# Substitutions in a minibinder against GrpE

The target was the protein GrpE from Gammaproteobacteria.

Target sequence: MSNDVKRNEQVDELKEAAEASGEEVQGGEPQAEQGEVSELDALKSQVQEFQEQMLRSQAEMQNVRRRAEIDVEKAHKFALEKFVKELLPVADSLEKAVESTEGQGNAGELVASIRQGVEMTLSLFVSSLKKFNVEPLNPVGEPFDPQQHEAMSMVPAPDAEPNSVVAVVQKGYLLNGRVVRPAMVVVAKAQDAPKIDEQA

Starting minibinder: SEIEKKLRFYAKAILDAMRLQYRLIKEEMKENGIDFSELEEYFEKSFKRMQKALANNNFEEFDKIWKKAFEYLAKV

Co-folded model of the target and the binder:
Amino acid sequence: MSNDVKRNEQVDELKEAAEASGEEVQGGEPQAEQGEVSELDALKSQVQEFQEQMLRSQAEMQNVRRRAEIDVEKAHKFALEKFVKELLPVADSLEKAVESTEGQGNAGELVASIRQGVEMTLSLFVSSLKKFNVEPLNPVGEPFDPQQHEAMSMVPAPDAEPNSVVAVVQKGYLLNGRVVRPAMVVVAKAQDAPKIDEQA
Amino acid sequence: SEIEKKLRFYAKAILDAMRLQYRLIKEEMKENGIDFSELEEYFEKSFKRMQKALANNNFEEFDKIWKKAFEYLAKV
């Protein structure tokens, strides 16, 4: 039987046991009065036990509610992160468009106007992302950090510090300081220590 | 032509980004309880016209609509 049913049965059993003890032991009032006092103490104990169990149940409900509130907050953070991930390809596309306008000669006023529009739109978009605590991760010249960067390749770069980022192929992004997408980087190859020739 | 391919690429990048920028602003206004309905009607009409202009390779029409919509988007 469940704990709730067991406790209801326990109350019924206590009354039944008190009746058997207080009413069947002796036929005089002293035995009935002793049985009544014993039943009163047993009932007081039962009340205290139910009160303690009620407090445990209330605490458990508060824990369940707190867990539910945490789960709702996680769901909101997941939805926000998923939405931000939809924005990143658009930021990438704008950046590629800006890069490609530098390689295309002026073909006229219209091309120049729309090219300027790409640059202005990128600037506005980045500013809006910052309002939502979405920040770009562009670690050129910084040490490689496997928590925030993903190395696409390692290249010899004698002018760069070993194990540093020499190029960013695709910017990463942070949301409220957490990595939503790592930066895709090219890392400077670590140099081997020079060998020391020893003679026997 | 190669010029038309570039113009289409630039215009699509602008349109996609401005549609998403609009969604960001709309969500921000909704969270703050600010009525966005008049600007919403304007932006939705503007994006439809930009998309139609892009589909017809009418980049002069696209450019005119874009510039005006960008002014409003930047004020928010």

All structures, and all gains, losses and ties described here, were computed rather than measured.

## Helix 3 and the middle of helix 1

The first mutant, D63E+W66K, ranked lower than the starting design, which remained the running best. On binder helix 3, D63 had rested against target L110 and I114 and formed a hydrogen bond with target S113. Binder W66 had covered target G117, where the absence of a side chain leaves room for a broad ring. The mutant lengthened the acid and replaced the ring with a flexible, charged chain. It could not be placed reliably on the target, and this comparison could not apportion the loss between the substitutions.

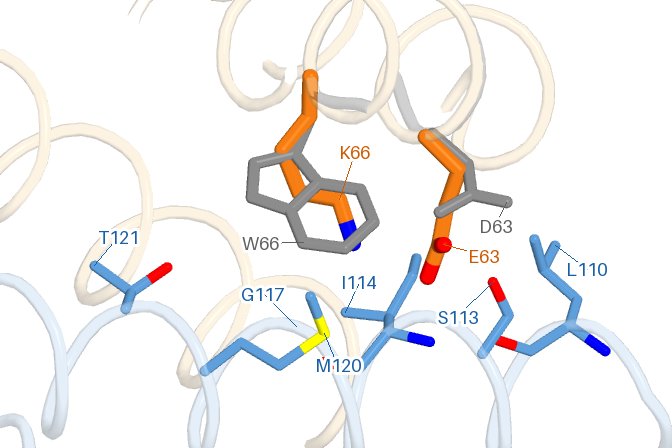
D63E+W66K is laid onto the earlier design's pose near target L110, S113, I114 and G117, with old side chains gray, new ones orange and target residues blue. Only one of the repeated predictions is pictured each time, with dashes for its possible hydrogen bonds; the discussion ignores those that don't recur across predictions.

M18Q made predicted binding much stronger and became the running best. This helix 1 position only grazed target T121, whether it held methionine or glutamine. Elsewhere, binder Q21 settled against target S128, and binder A74 replaced binder L73 against target L124. A polar amide may suit a partly exposed position better than methionine does, but these small shifts did not explain so large a gain.

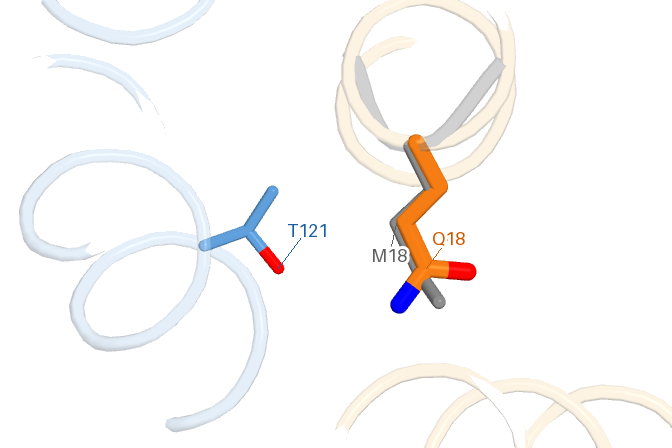
M18Q is shown beside target T121.

With D63E alone added to the M18Q design, predicted affinity was much lower, and the substitution was dropped. No dependable bound structure emerged to show what became of the contacts with target L110, S113 and I114. Glutamate has the same charge as aspartate and is one methylene longer, so the loss suggested that side-chain length mattered at this position.

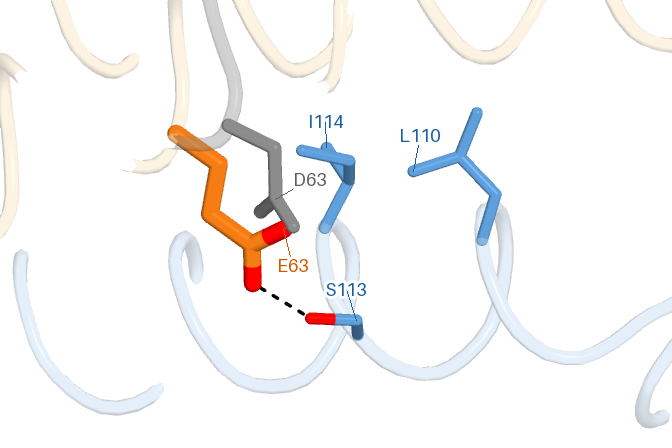
D63E is shown with target L110, S113 and I114.

## The surface around target Q104, L110 and I114

K6A was predicted to weaken binding greatly and was not kept. In the running best, K6 near the start of binder helix 1 formed a hydrogen bond with Q104 in a target loop. Alanine has neither the reach nor the donor group for that bond. This may account for the loss, although the mutant's position on the target was uncertain.

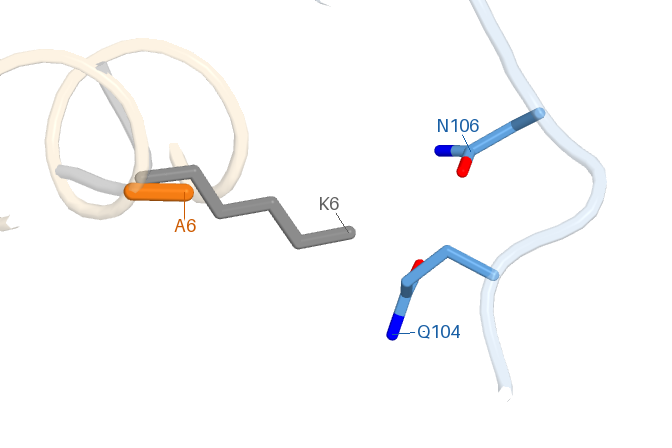
K6A is laid onto the earlier design's pose beside target Q104 and N106.

F59W ranked far below the running best. F59, on binder helix 3, had made only glancing contact with target L110 and I114. A larger ring might seem a way to close that gap, yet the tryptophan mutant gave no trustworthy complex. Perhaps the indole crowded the interface or disturbed the binder's own helices, since a light contact need not mean that there is spare room.

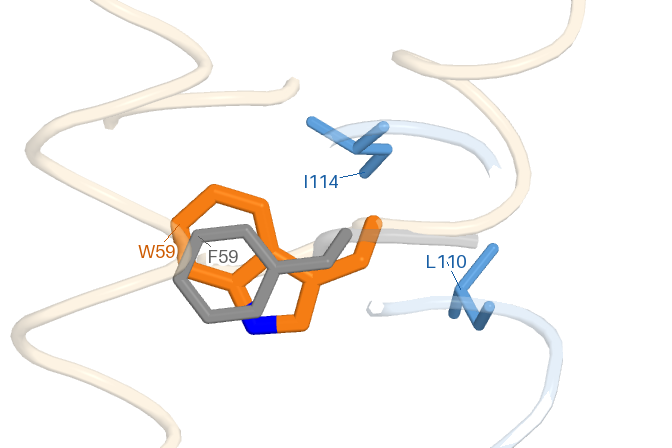
F59W is shown next to target L110 and I114.

Predicted binding was much weaker with L7F, leaving M18Q as the only retained substitution. L7 on binder helix 1 had nestled against target V111 and I114. Phenylalanine is also hydrophobic, but its rigid, flat ring may have fitted these branched side chains less well. The mutant could not be positioned with enough certainty to check.

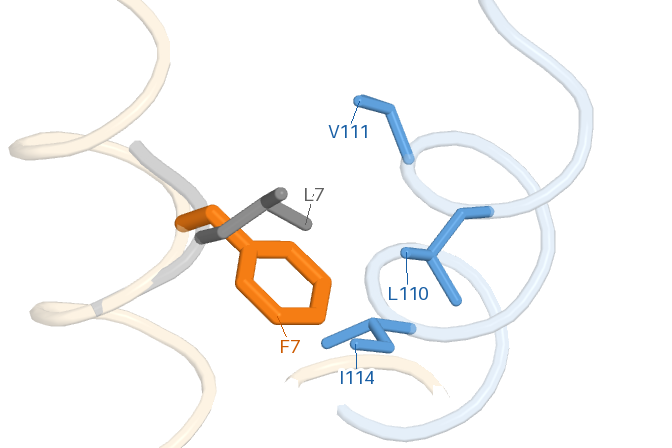
L7F is laid onto the earlier design's pose with target L110, V111 and I114.

Y10M raised predicted affinity and joined M18Q in the running best. Binder Y10 had lain against target A97, T101, I114, R115 and V118, with a hydrogen bond to target S100. Methionine gave up that bond and the A97 contact but kept the others, while binder A13 came against target L94. A slimmer, more flexible side chain may have let helix 1 seat better, outweighing the lost hydrogen bond.

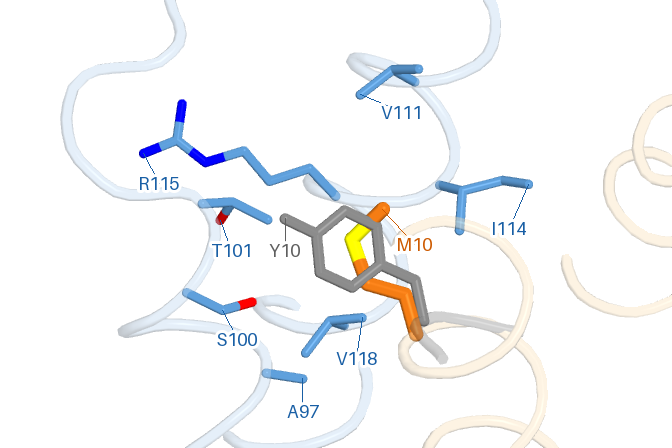
Y10M is shown among target A97, S100, T101, I114, R115 and V118.

## Along the length of helix 1

E28Y was expected to hurt binding and was left out. Toward the far end of helix 1, binder E28 had only brushed target F132. Tyrosine made fuller contact with that ring, but binder M10 lost its contact with target T101. The new aromatic pairing may have come at the expense of the fit farther back along the helix.

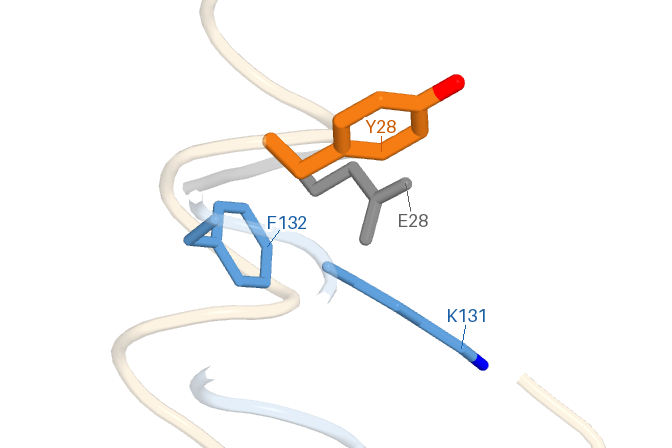
E28Y is shown beside target K131 and F132.

I3E left predicted binding about the same, so the running best kept I3. At the beginning of binder helix 1, isoleucine had scarcely reached target V111, whereas glutamate lay against it. The tolerance of a charge in place of a hydrophobic group suggested an exposed position that contributed little either way.

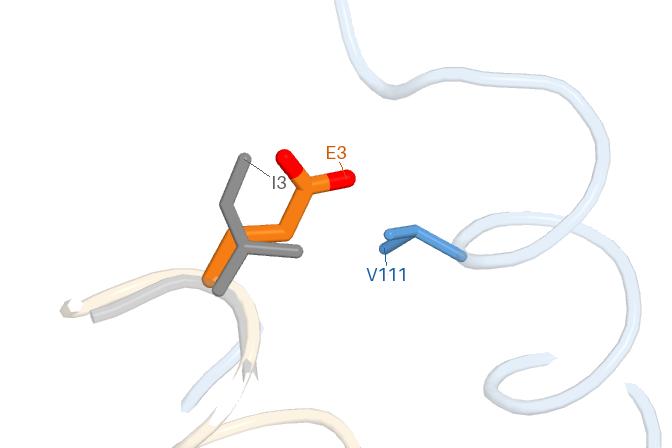
I3E is shown next to target V111.

L7F, now made in the design carrying Y10M and M18Q, ranked far lower and was discarded. This time the model showed the phenylalanine's contacts: it kept target I114 but exchanged target V111 for L110. Binder E60 lost its own contact with target L110, and binder F70 gained one with target T121. The ring may have displaced a neighbor while leaving leucine's niche unfilled. Large losses in both backgrounds pointed to a need for leucine's shape as well as its hydrophobicity.

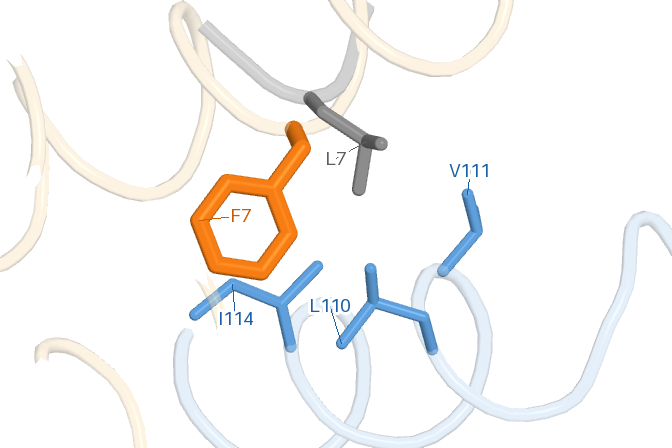
L7F is shown with target L110, V111 and I114.

For D16I, predicted affinity was much lower, and the running best stood. Binder D16 had leaned on target V90, which might have made a hydrophobic replacement look attractive. No reliable arrangement of the complex was obtained, so contacts could not explain the result. The aspartate may have served a polar role at the rim, or the β-branched isoleucine may have sat awkwardly in the helix.

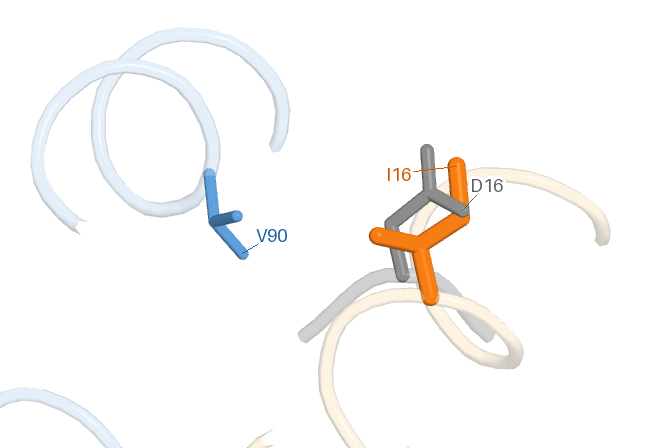
D16I is shown beside target V90.

L20A+E27M was predicted to strengthen binding, and both substitutions entered the running best. Binder L20 had contacted target L87, V90 and F125, and the smaller alanine retained V90 and F125. Binder E27 had lacked any lasting target contact, whereas methionine reached target F83 and F132. The neighboring binder E28 also closed in on F132. Methionine's flexible, sulfur-containing chain suits aromatic surfaces, so it plausibly extended the hydrophobic interface, while alanine may have eased crowding. Neither substitution was tested alone, so the credit belonged to the pair.

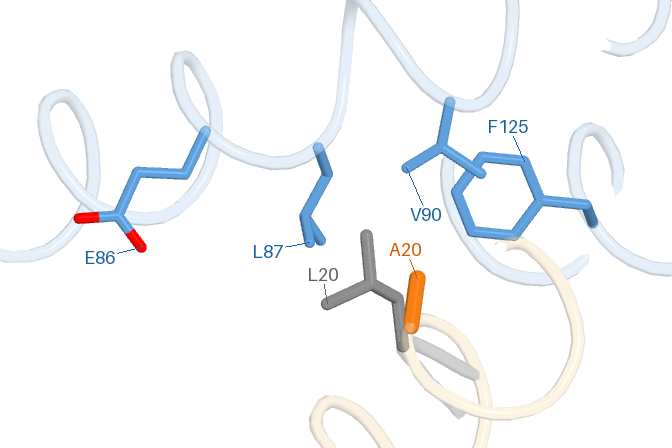
L20A, from the L20A+E27M mutant, is shown with target E86, L87, V90 and F125.

## Helix 3 against target L110 to L124

With F70L, predicted affinity was essentially unchanged, and F70 was retained. The binder's phenylalanine had spanned target M120 and L124, while leucine reached only M120. Elsewhere, binder L7, A13 and L24 gained contacts with target L110, S93 and F125, respectively. Binder I14, Q21 and D63 lost their respective packing against target G117, S128 and L110. These gains and losses may have roughly canceled.

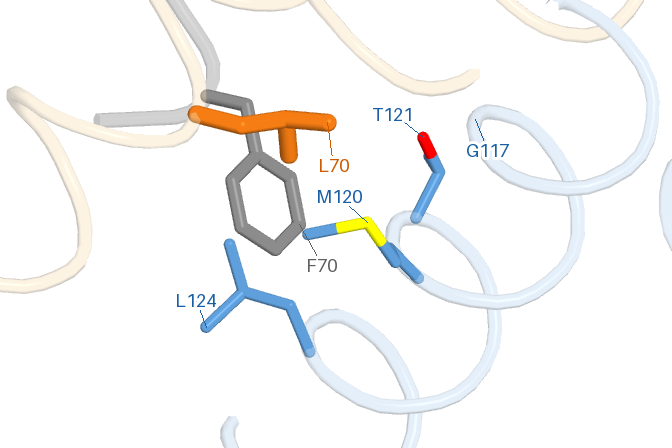
F70L is shown with target G117, M120, T121 and L124.

Q18L+D63E gave much weaker predicted binding and was not carried forward. Binder L18 lacked even the faint contact that glutamine had made with target T121. Binder E63 preserved the hydrogen bond to target S113 but no longer lay against target L110 and I114. Among other shifts, binder F59 came away from target L110 as binder L7 met it, and binder E28 left target F132. The longer acid apparently could not combine the hydrogen bond with close packing. Because D63E alone had already been very costly in an earlier background, the effect of Q18L remained unknown.

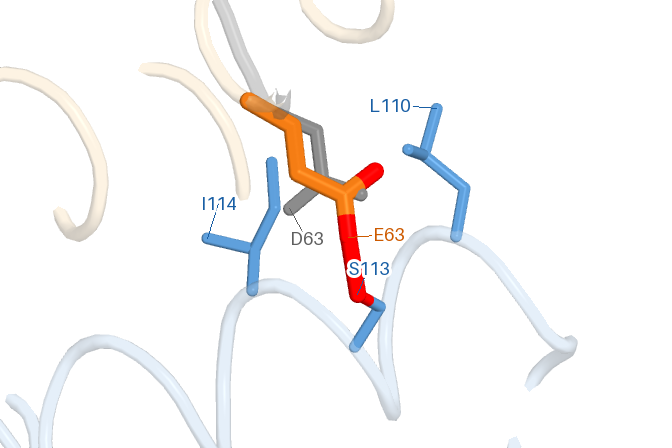
D63E, from the Q18L+D63E mutant, is shown with target L110, S113 and I114.

E60M+W66Q ranked about level with the running best and did not replace it. Binder M60 met target L110 just as glutamate had, while binder Q66 only skimmed target G117 and T121, in place of tryptophan's fuller contact with G117. Binder L7 gained target L110, binder D63 lost it, and binder Q21 lost its packing against target S128. The tryptophan therefore seemed dispensable in this setting, although one substitution could have offset the other.

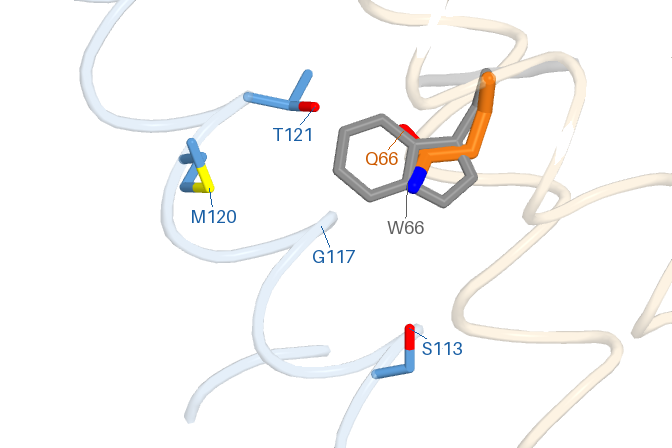
W66Q, from the E60M+W66Q mutant, is shown with target S113, G117, M120 and T121.

E60D+D63W was expected to hurt binding severely and was rejected. It shortened binder E60, which had rested on target L110, and put a bulky indole where binder D63 had fitted among target L110, S113 and I114. The mutant had no well-defined placement on the target. The loss agreed with a preference for aspartate at position 63, though E60D may have contributed.

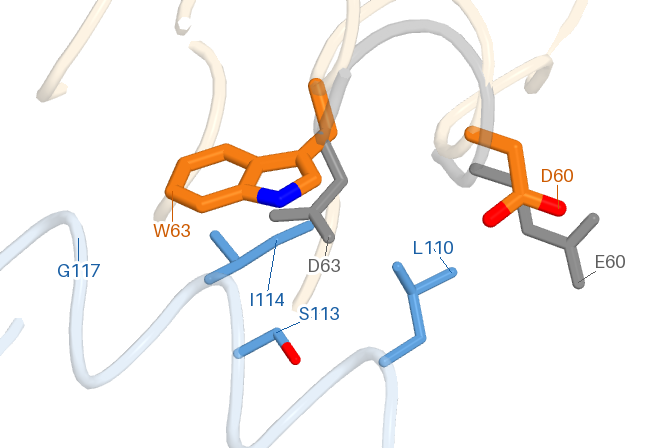
E60D+D63W is shown with target L110, S113, I114 and G117.

## The whole interface

The best design overall carried Y10M+M18Q+L20A+E27M. It ranked far higher than the starting design, and its interface was predicted with confidence.

Final minibinder: SEIEKKLRFMAKAILDAQRAQYRLIKMEMKENGIDFSELEEYFEKSFKRMQKALANNNFEEFDKIWKKAFEYLAKV

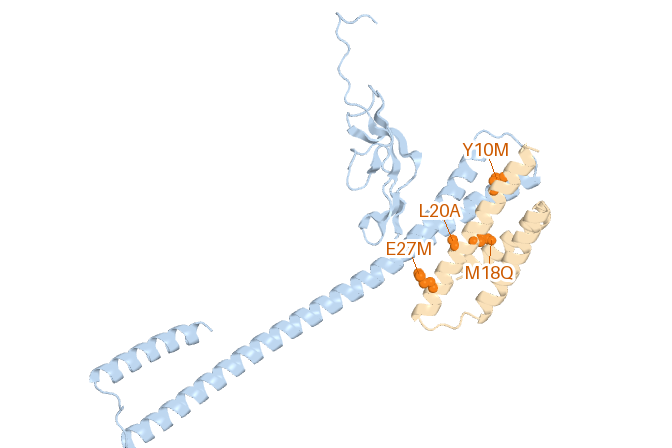
The whole final complex is shown with the target pale blue, the binder pale orange and the side chains that differ from the start as orange spheres.

The predictions favored a long, mostly hydrophobic face on binder helix 1. At one end, they preferred leucine to phenylalanine at position 7, against target V111 and I114, and methionine to tyrosine at position 10, against target T101, I114, R115 and V118. Nearby, binder F9 met target K96 and A97, and binder I14 met target G117 and V118. Small side chains followed, with binder A13 and A17 on target L94 and binder A20 on target V90 and F125. At the far end, binder L24 and M27 covered target F83 and F132, with M27 supported only in combination with A20.

Polar residues accompanied this face. Binder Q21 formed a hydrogen bond with target S128, and binder R23 formed a salt bridge with target E86, though neither was varied. The predictions strongly favored glutamine over methionine at binder position 18, lysine over alanine at 6 and aspartate over isoleucine at 16, even though none was among the final design's main contacts.

On binder helix 3, the clearest preference was for the short aspartate at position 63, which lay against target L110 and I114 and, like binder K67, formed a hydrogen bond with target S113. Every mutant that replaced it ranked lower. Binder positions 3 and 70, and 60 and 66 as a pair, tolerated some change without benefit. The predictions argued against larger rings at binder positions 7 and 59, tyrosine at 28, and a longer or bulkier side chain at 63.